Mutating a nanobody against an Anaerolineae cold shock domain

The target is a cold shock domain-containing protein from Anaerolineae, possibly just one domain of it: MGQRYRSTVKWFSNLKGYGFLNPISDGGRDIIIHQREVRRDRPDEYVQFHEGDRVEFTLTETDKGLRALEVQRV

The starting nanobody, numbered sequentially like the target: QVQLVESGGGLVQAGASLRLSCAASGSIDSSPINIFGWYRQAPGKQRELVAAIVDGDGYTNYADSVKGRFTISRDRAKNMVYLQMNSLKPEDTAVYYCNFAQLSPRSERESWGQGTQVTVSS

This is the structural model for those sequences.
Amino acid sequence: MGQRYRSTVKWFSNLKGYGFLNPISDGGRDIIIHQREVRRDRPDEYVQFHEGDRVEFTLTETDKGLRALEVQRV
Amino acid sequence: QVQLVESGGGLVQAGASLRLSCAASGSIDSSPINIFGWYRQAPGKQRELVAAIVDGDGYTNYADSVKGRFTISRDRAKNMVYLQMNSLKPEDTAVYYCNFAQLSPRSERESWGQGTQVTVSS
Repeated sequence: MGQRYRSTVKWFSNLKGYGFLNPISDGGRDIIIHQREVRRDRPDEYVQFHEGDRVEFTLTETDKGLRALEVQRV
Repeated sequence: QVQLVESGGGLVQAGASLRLSCAASGSIDSSPINIFGWYRQAPGKQRELVAAIVDGDGYTNYADSVKGRFTISRDRAKNMVYLQMNSLKPEDTAVYYCNFAQLSPRSERESWGQGTQVTVSS
């Protein structure tokens, strides 16, 4: 299991299944959050997010920017 | 600027299939997230999401009312987005709109097509 980070949801479109998290540090980059990468207890569960929700995740870099993996609300 | 042109609407009987097409053209910038979608609006109702597909990785999302019956797909080579509609019901009657959304940390920009009428008779 990789390094786990925490941040808050900047905004999330529950309709489209995409959004952004605030950076993990001052001056950092916003982090892409995608419904596909959300950790869930049941396979068909749709986990909703709202601005300000706290989340824990593994961080990876892609050609589109920083992306959160194995996202869990905390 | 992205221009969207829908086609494939019409009048069909319940149980029939239809395939909607959306031709996309124009400038697509390098937004972190680009999403094509189909929305619909029935008379007297609010416009609702039917299906969305993320350009690039192909993630899809569907309204509960259409899961298992409708399929969104993307042909990047032809710059087309499709909505295959099977087992059509009268409650699927609506104007269907193609949508393109470009998402960044601070904004969302959208382009809409003109709409195509789908009418399902019982």

All structures and effects on binding described here are computed, not measured.

The first trial is N61G, in the binder's CDR2, and predicted affinity goes down. Neither the starting design nor the variant has a reliable pose, so no contact explains the drop. The starting design remains the baseline.

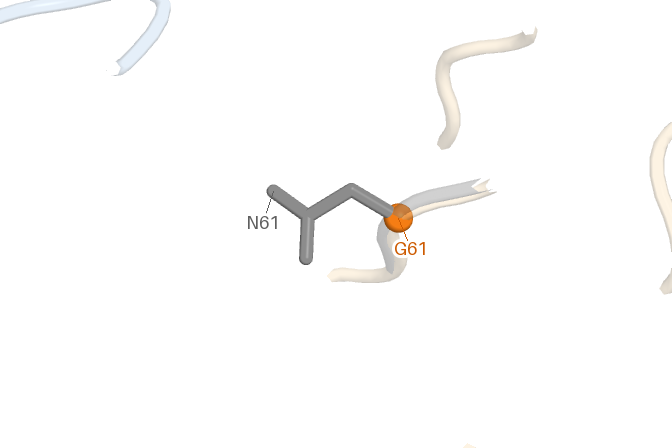
N61G, with the old binder laid onto the new pose and no target residue near enough to draw; close-ups show old side chains in gray, new ones in orange and target residues in blue. These views use one predicted model apiece and draw its polar contacts as dashes; the text follows the consensus of the predictions, so the two can differ.

Next, take S104T in CDR3, which leaves predicted binding about the same. Threonine keeps the hydroxyl and adds a methyl group, but the pose stays uncertain, and the mutation is dropped.

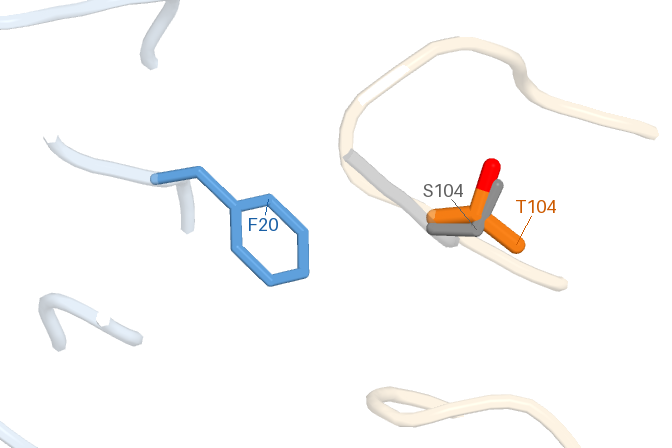
S104T, shown with target Phe20.

For L103F, also in CDR3, modelled affinity falls relative to the baseline. The ring is bulkier and more rigid than leucine, though without a dependable pose we cannot identify a clash. Leu103 stays.

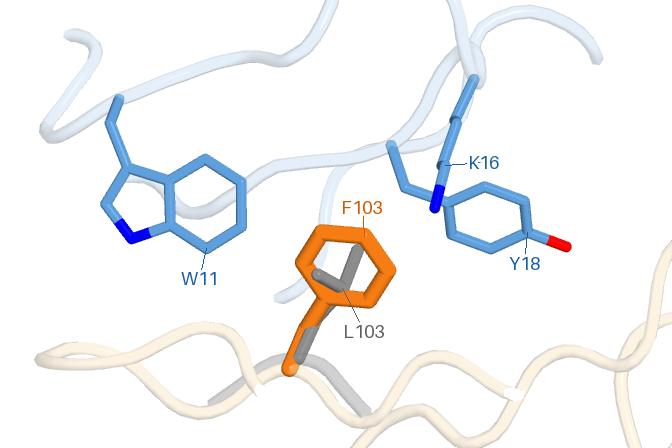
L103F, shown with target Trp11, Lys16 and Tyr18.

With A101K in CDR3, the binder's hold is expected to loosen. A long, positive side chain replaces a methyl group, but the placement is again too uncertain to explain the loss. Ala101 is kept.

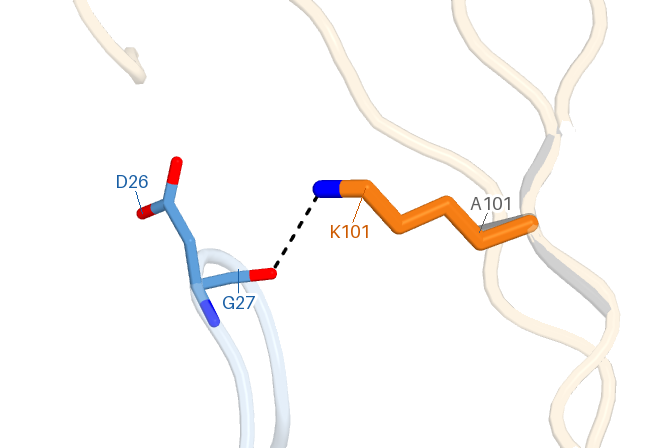
A101K, with the old binder laid onto the new pose and target Asp26 and Gly27 drawn.

The verdict on Y59W in CDR2 is essentially unchanged predicted binding. This variant does settle into a pose, with the tryptophan against target Tyr18, His34 and Arg36. A broad ring is a reasonable partner for those side chains, but it brings no clear advantage, so Tyr59 remains.

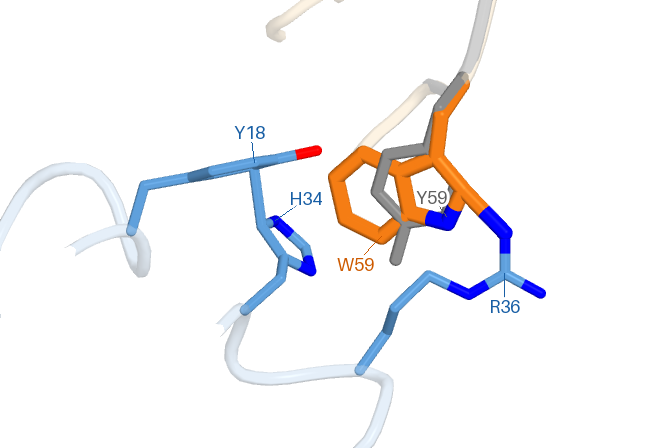
Y59W, with the old binder laid onto the new pose and target Tyr18, His34 and Arg36 drawn.

Predicted affinity for S107V, in CDR3, stays about the same. The valine makes no consistent contact with the target, so its hydrophobic surface apparently goes unused. It is not adopted.

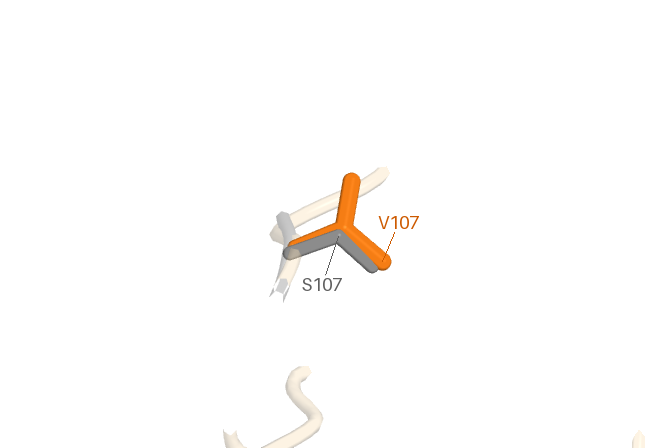
S107V, with no target residue near enough to draw.

Consider D57N in CDR2, which hurts predicted binding. Asparagine preserves the shape while removing the negative charge. That suggests the charge is useful, although there is no trustworthy pose to show its partner. Asp57 stays.

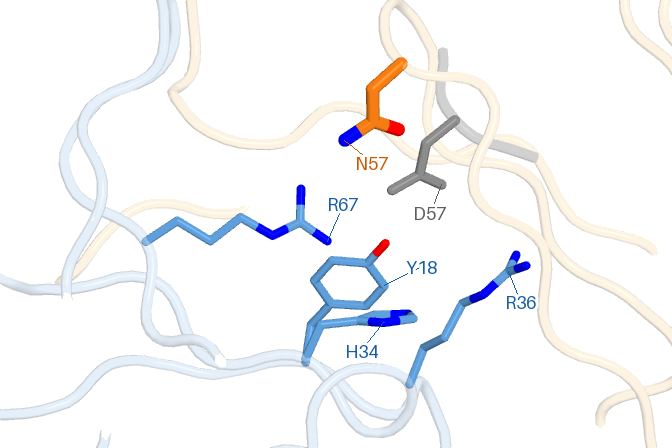
D57N, shown with target Tyr18, His34, Arg36 and Arg67.

For E110S in CDR3, computed affinity falls below the baseline. This removes another negative charge and shortens the side chain too. The uncertain pose cannot tell us which matters, and Glu110 is retained.

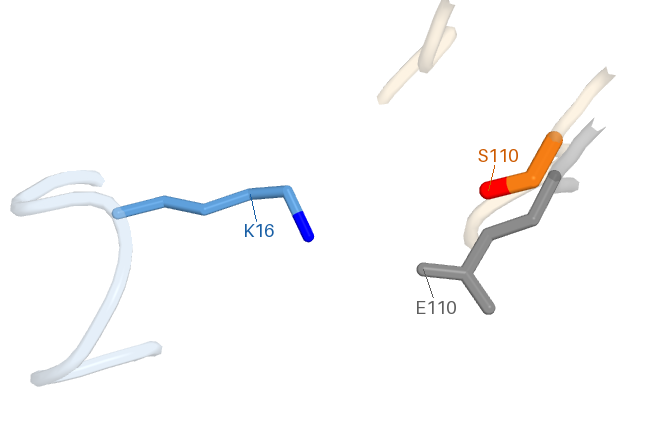
E110S, shown with target Lys16.

With D57G, the modelled hold weakens. There is still no reliable pose, but both substitutions here remove the carboxylate and both do worse, which strengthens the case for an acid. The baseline is unchanged.

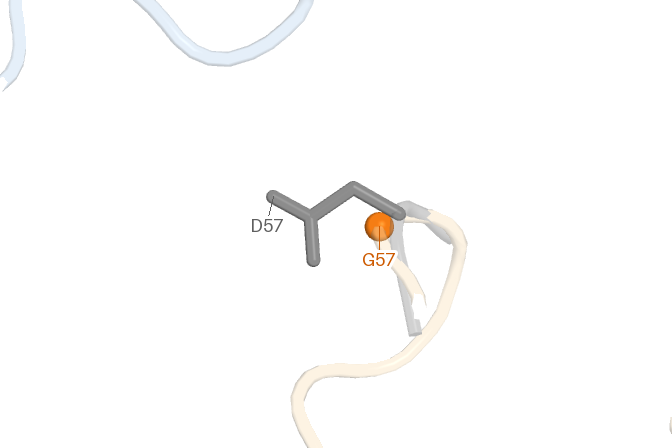
D57G, with the old binder laid onto the new pose and no target residue near enough to draw.

The result for I35L in CDR1 is improved predicted binding. Where the baseline has no settled pose, this variant puts Leu35 against target Lys16 and Tyr18. Leucine branches one carbon farther from the backbone than isoleucine, which may fit better against the lysine's hydrocarbon stem and the tyrosine ring. I35L becomes the baseline.

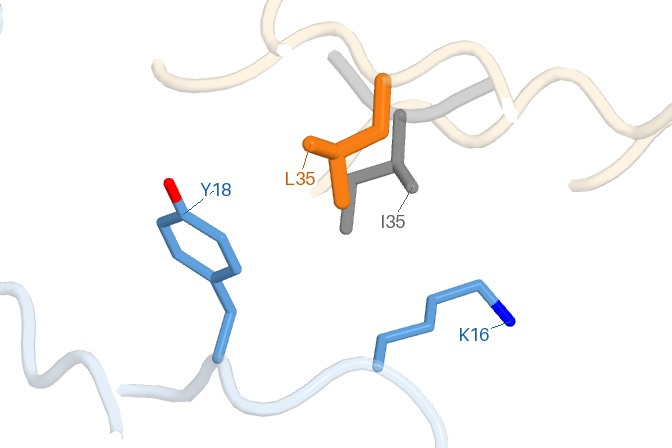
I35L, shown with target Lys16 and Tyr18.

Predicted affinity for V54D, in CDR2, goes up. Val54 rests against target Tyr18, whereas Asp54 hydrogen-bonds to it, a natural pairing for a carboxylate and a phenol. Binder Asp57 also gains a salt bridge to target Arg36, offering a plausible reason for the earlier losses at position 57. Either new interaction could contribute, and the baseline is now I35L/V54D.

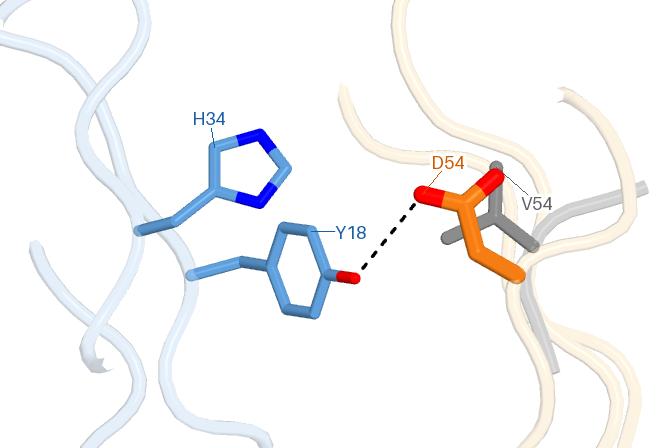
V54D, shown with target Tyr18 and His34.

Now take P105R in CDR3, which hurts predicted binding badly. Both residues make a backbone hydrogen bond to target Trp11 and lie against Phe20 and Asp30, and binder Leu103 even gains contact with target Lys16. The contacts therefore do not explain the loss. Proline's ring may hold the loop in a useful shape that arginine cannot maintain, and Pro105 stays.

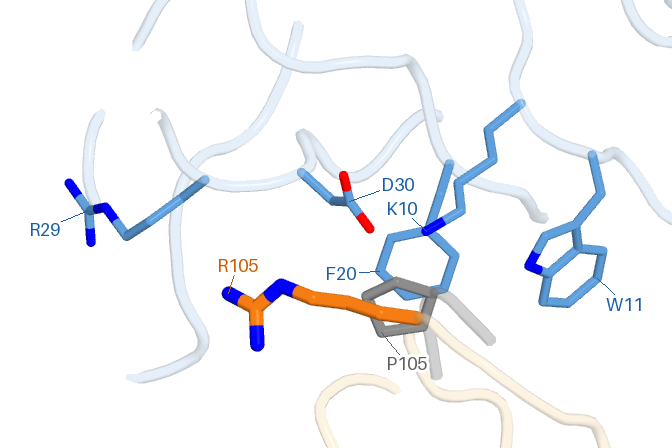
P105R, shown with target Lys10, Trp11, Phe20, Arg29 and Asp30.

For S107G, modelled affinity rises sharply over the baseline. Serine and glycine both only graze target Trp11, so no new contact accounts for the gain. Glycine permits backbone angles that other residues disfavor, and may let CDR3 turn more comfortably. The baseline becomes I35L/V54D/S107G.

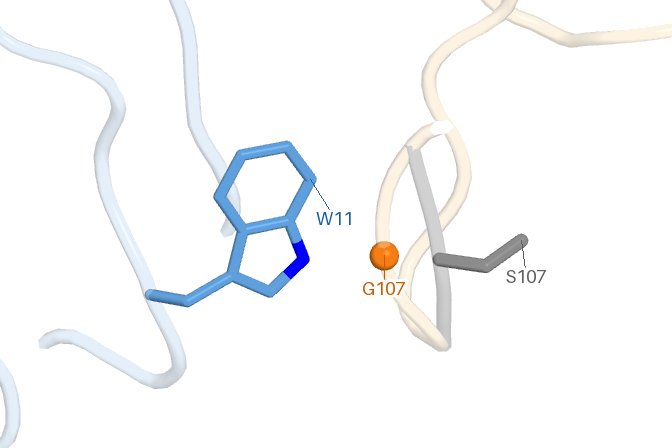
S107G, shown with target Trp11.

With G107Y, the binder's hold is expected to loosen greatly. Despite its size, tyrosine also just brushes target Trp11. Together with the serine and valine results, this suggests that backbone freedom matters more here than side-chain contact. Gly107 is kept.

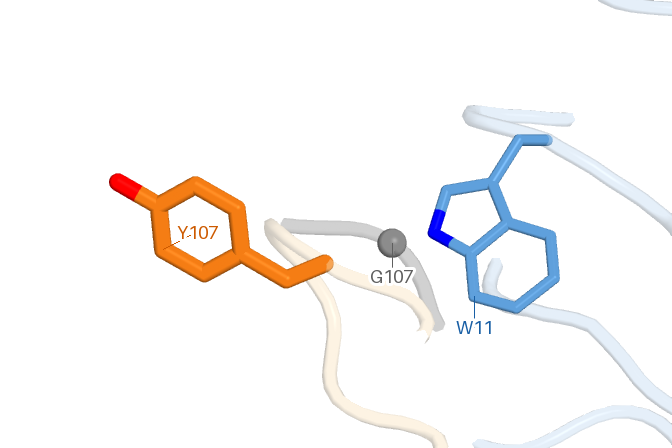
G107Y, shown with target Trp11.

The outcome of S104T, retried on the current baseline, is little change in predicted binding. Serine and threonine both hydrogen-bond to target Trp11 through the backbone, which probably explains why the extra methyl matters so little. Ser104 remains.

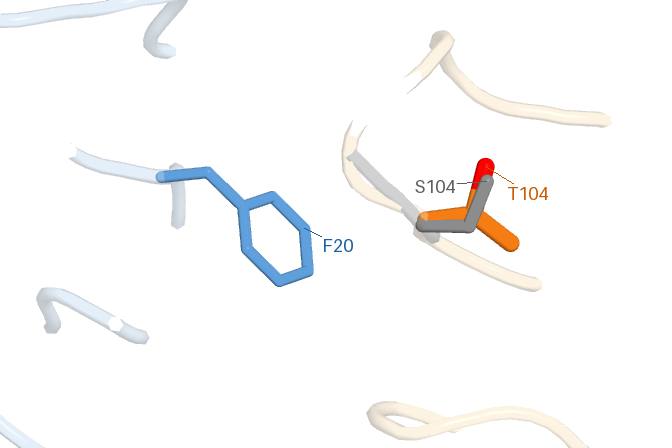
S104T on the updated baseline, shown with target Phe20.

Predicted affinity for G56S, in CDR2, stays roughly level. Gly56 has no persistent target contact, while serine lightly touches target Lys64. Elsewhere, binder framework residue Leu49 loses its packing against target Leu15. These shifts may be minor or may cancel, and the mutation is not carried forward.

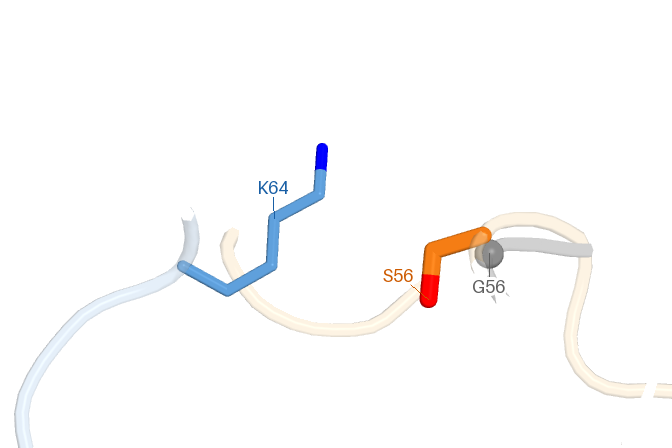
G56S, shown with target Lys64.

The best design overall is I35L/V54D/S107G, predicted to bind far better than the start, with a moderately confident interface: QVQLVESGGGLVQAGASLRLSCAASGSIDSSPINLFGWYRQAPGKQRELVAAIDDGDGYTNYADSVKGRFTISRDRAKNMVYLQMNSLKPEDTAVYYCNFAQLSPRGERESWGQGTQVTVSS

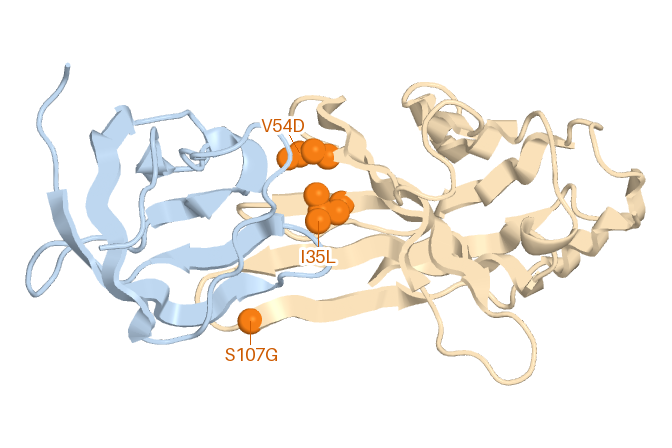
The whole final complex, with the target in pale blue, the binder in pale orange and side chains that differ from the start as orange spheres.

For this target, the predictions favor nonpolar cover over its exposed aromatic residues, Trp11, Tyr18 and Phe20. In the binder's CDR1, Pro32 and Ile33 meet Phe20, while Ile33 and Leu35 meet Tyr18, with leucine preferred to isoleucine at 35. From CDR3, Leu103 lies against Trp11 and Tyr18, and Pro105 against Phe20 and Asp30. Binder residues 104 and 105 both reach Trp11 with backbone hydrogen bonds, and either serine or threonine serves at 104.

Around that patch, the predictions favor acidic and hydrogen-bonding partners. Binder Asp54 bonds to target Tyr18, and Asp57 pairs with target Arg36. Binder Tyr59 lies against target His34 and Arg36, a position where tryptophan was also tolerated. Target Lys16 receives salt bridges from binder Glu108 and Glu110, a hydrogen bond from framework Tyr39, and packing from Leu35 and Ala101. Framework Leu49 adds contact with target Leu15. The binder's Pro32, Ile33, Tyr39, Leu49 and Glu108 were never varied, so their roles rest on the model alone.

The strongest computed preferences are in CDR3: keep proline at 105 and glycine at 107, and avoid arginine and tyrosine there, respectively. The predictions also disfavor removing the acids at 57 and 110, or placing glycine at 61, phenylalanine at 103 or lysine at 101, although those trials lacked reliable poses. In the final model, a lysine at 101 would put a positive charge beside target Lys16, which appears better served by acids and small nonpolar groups.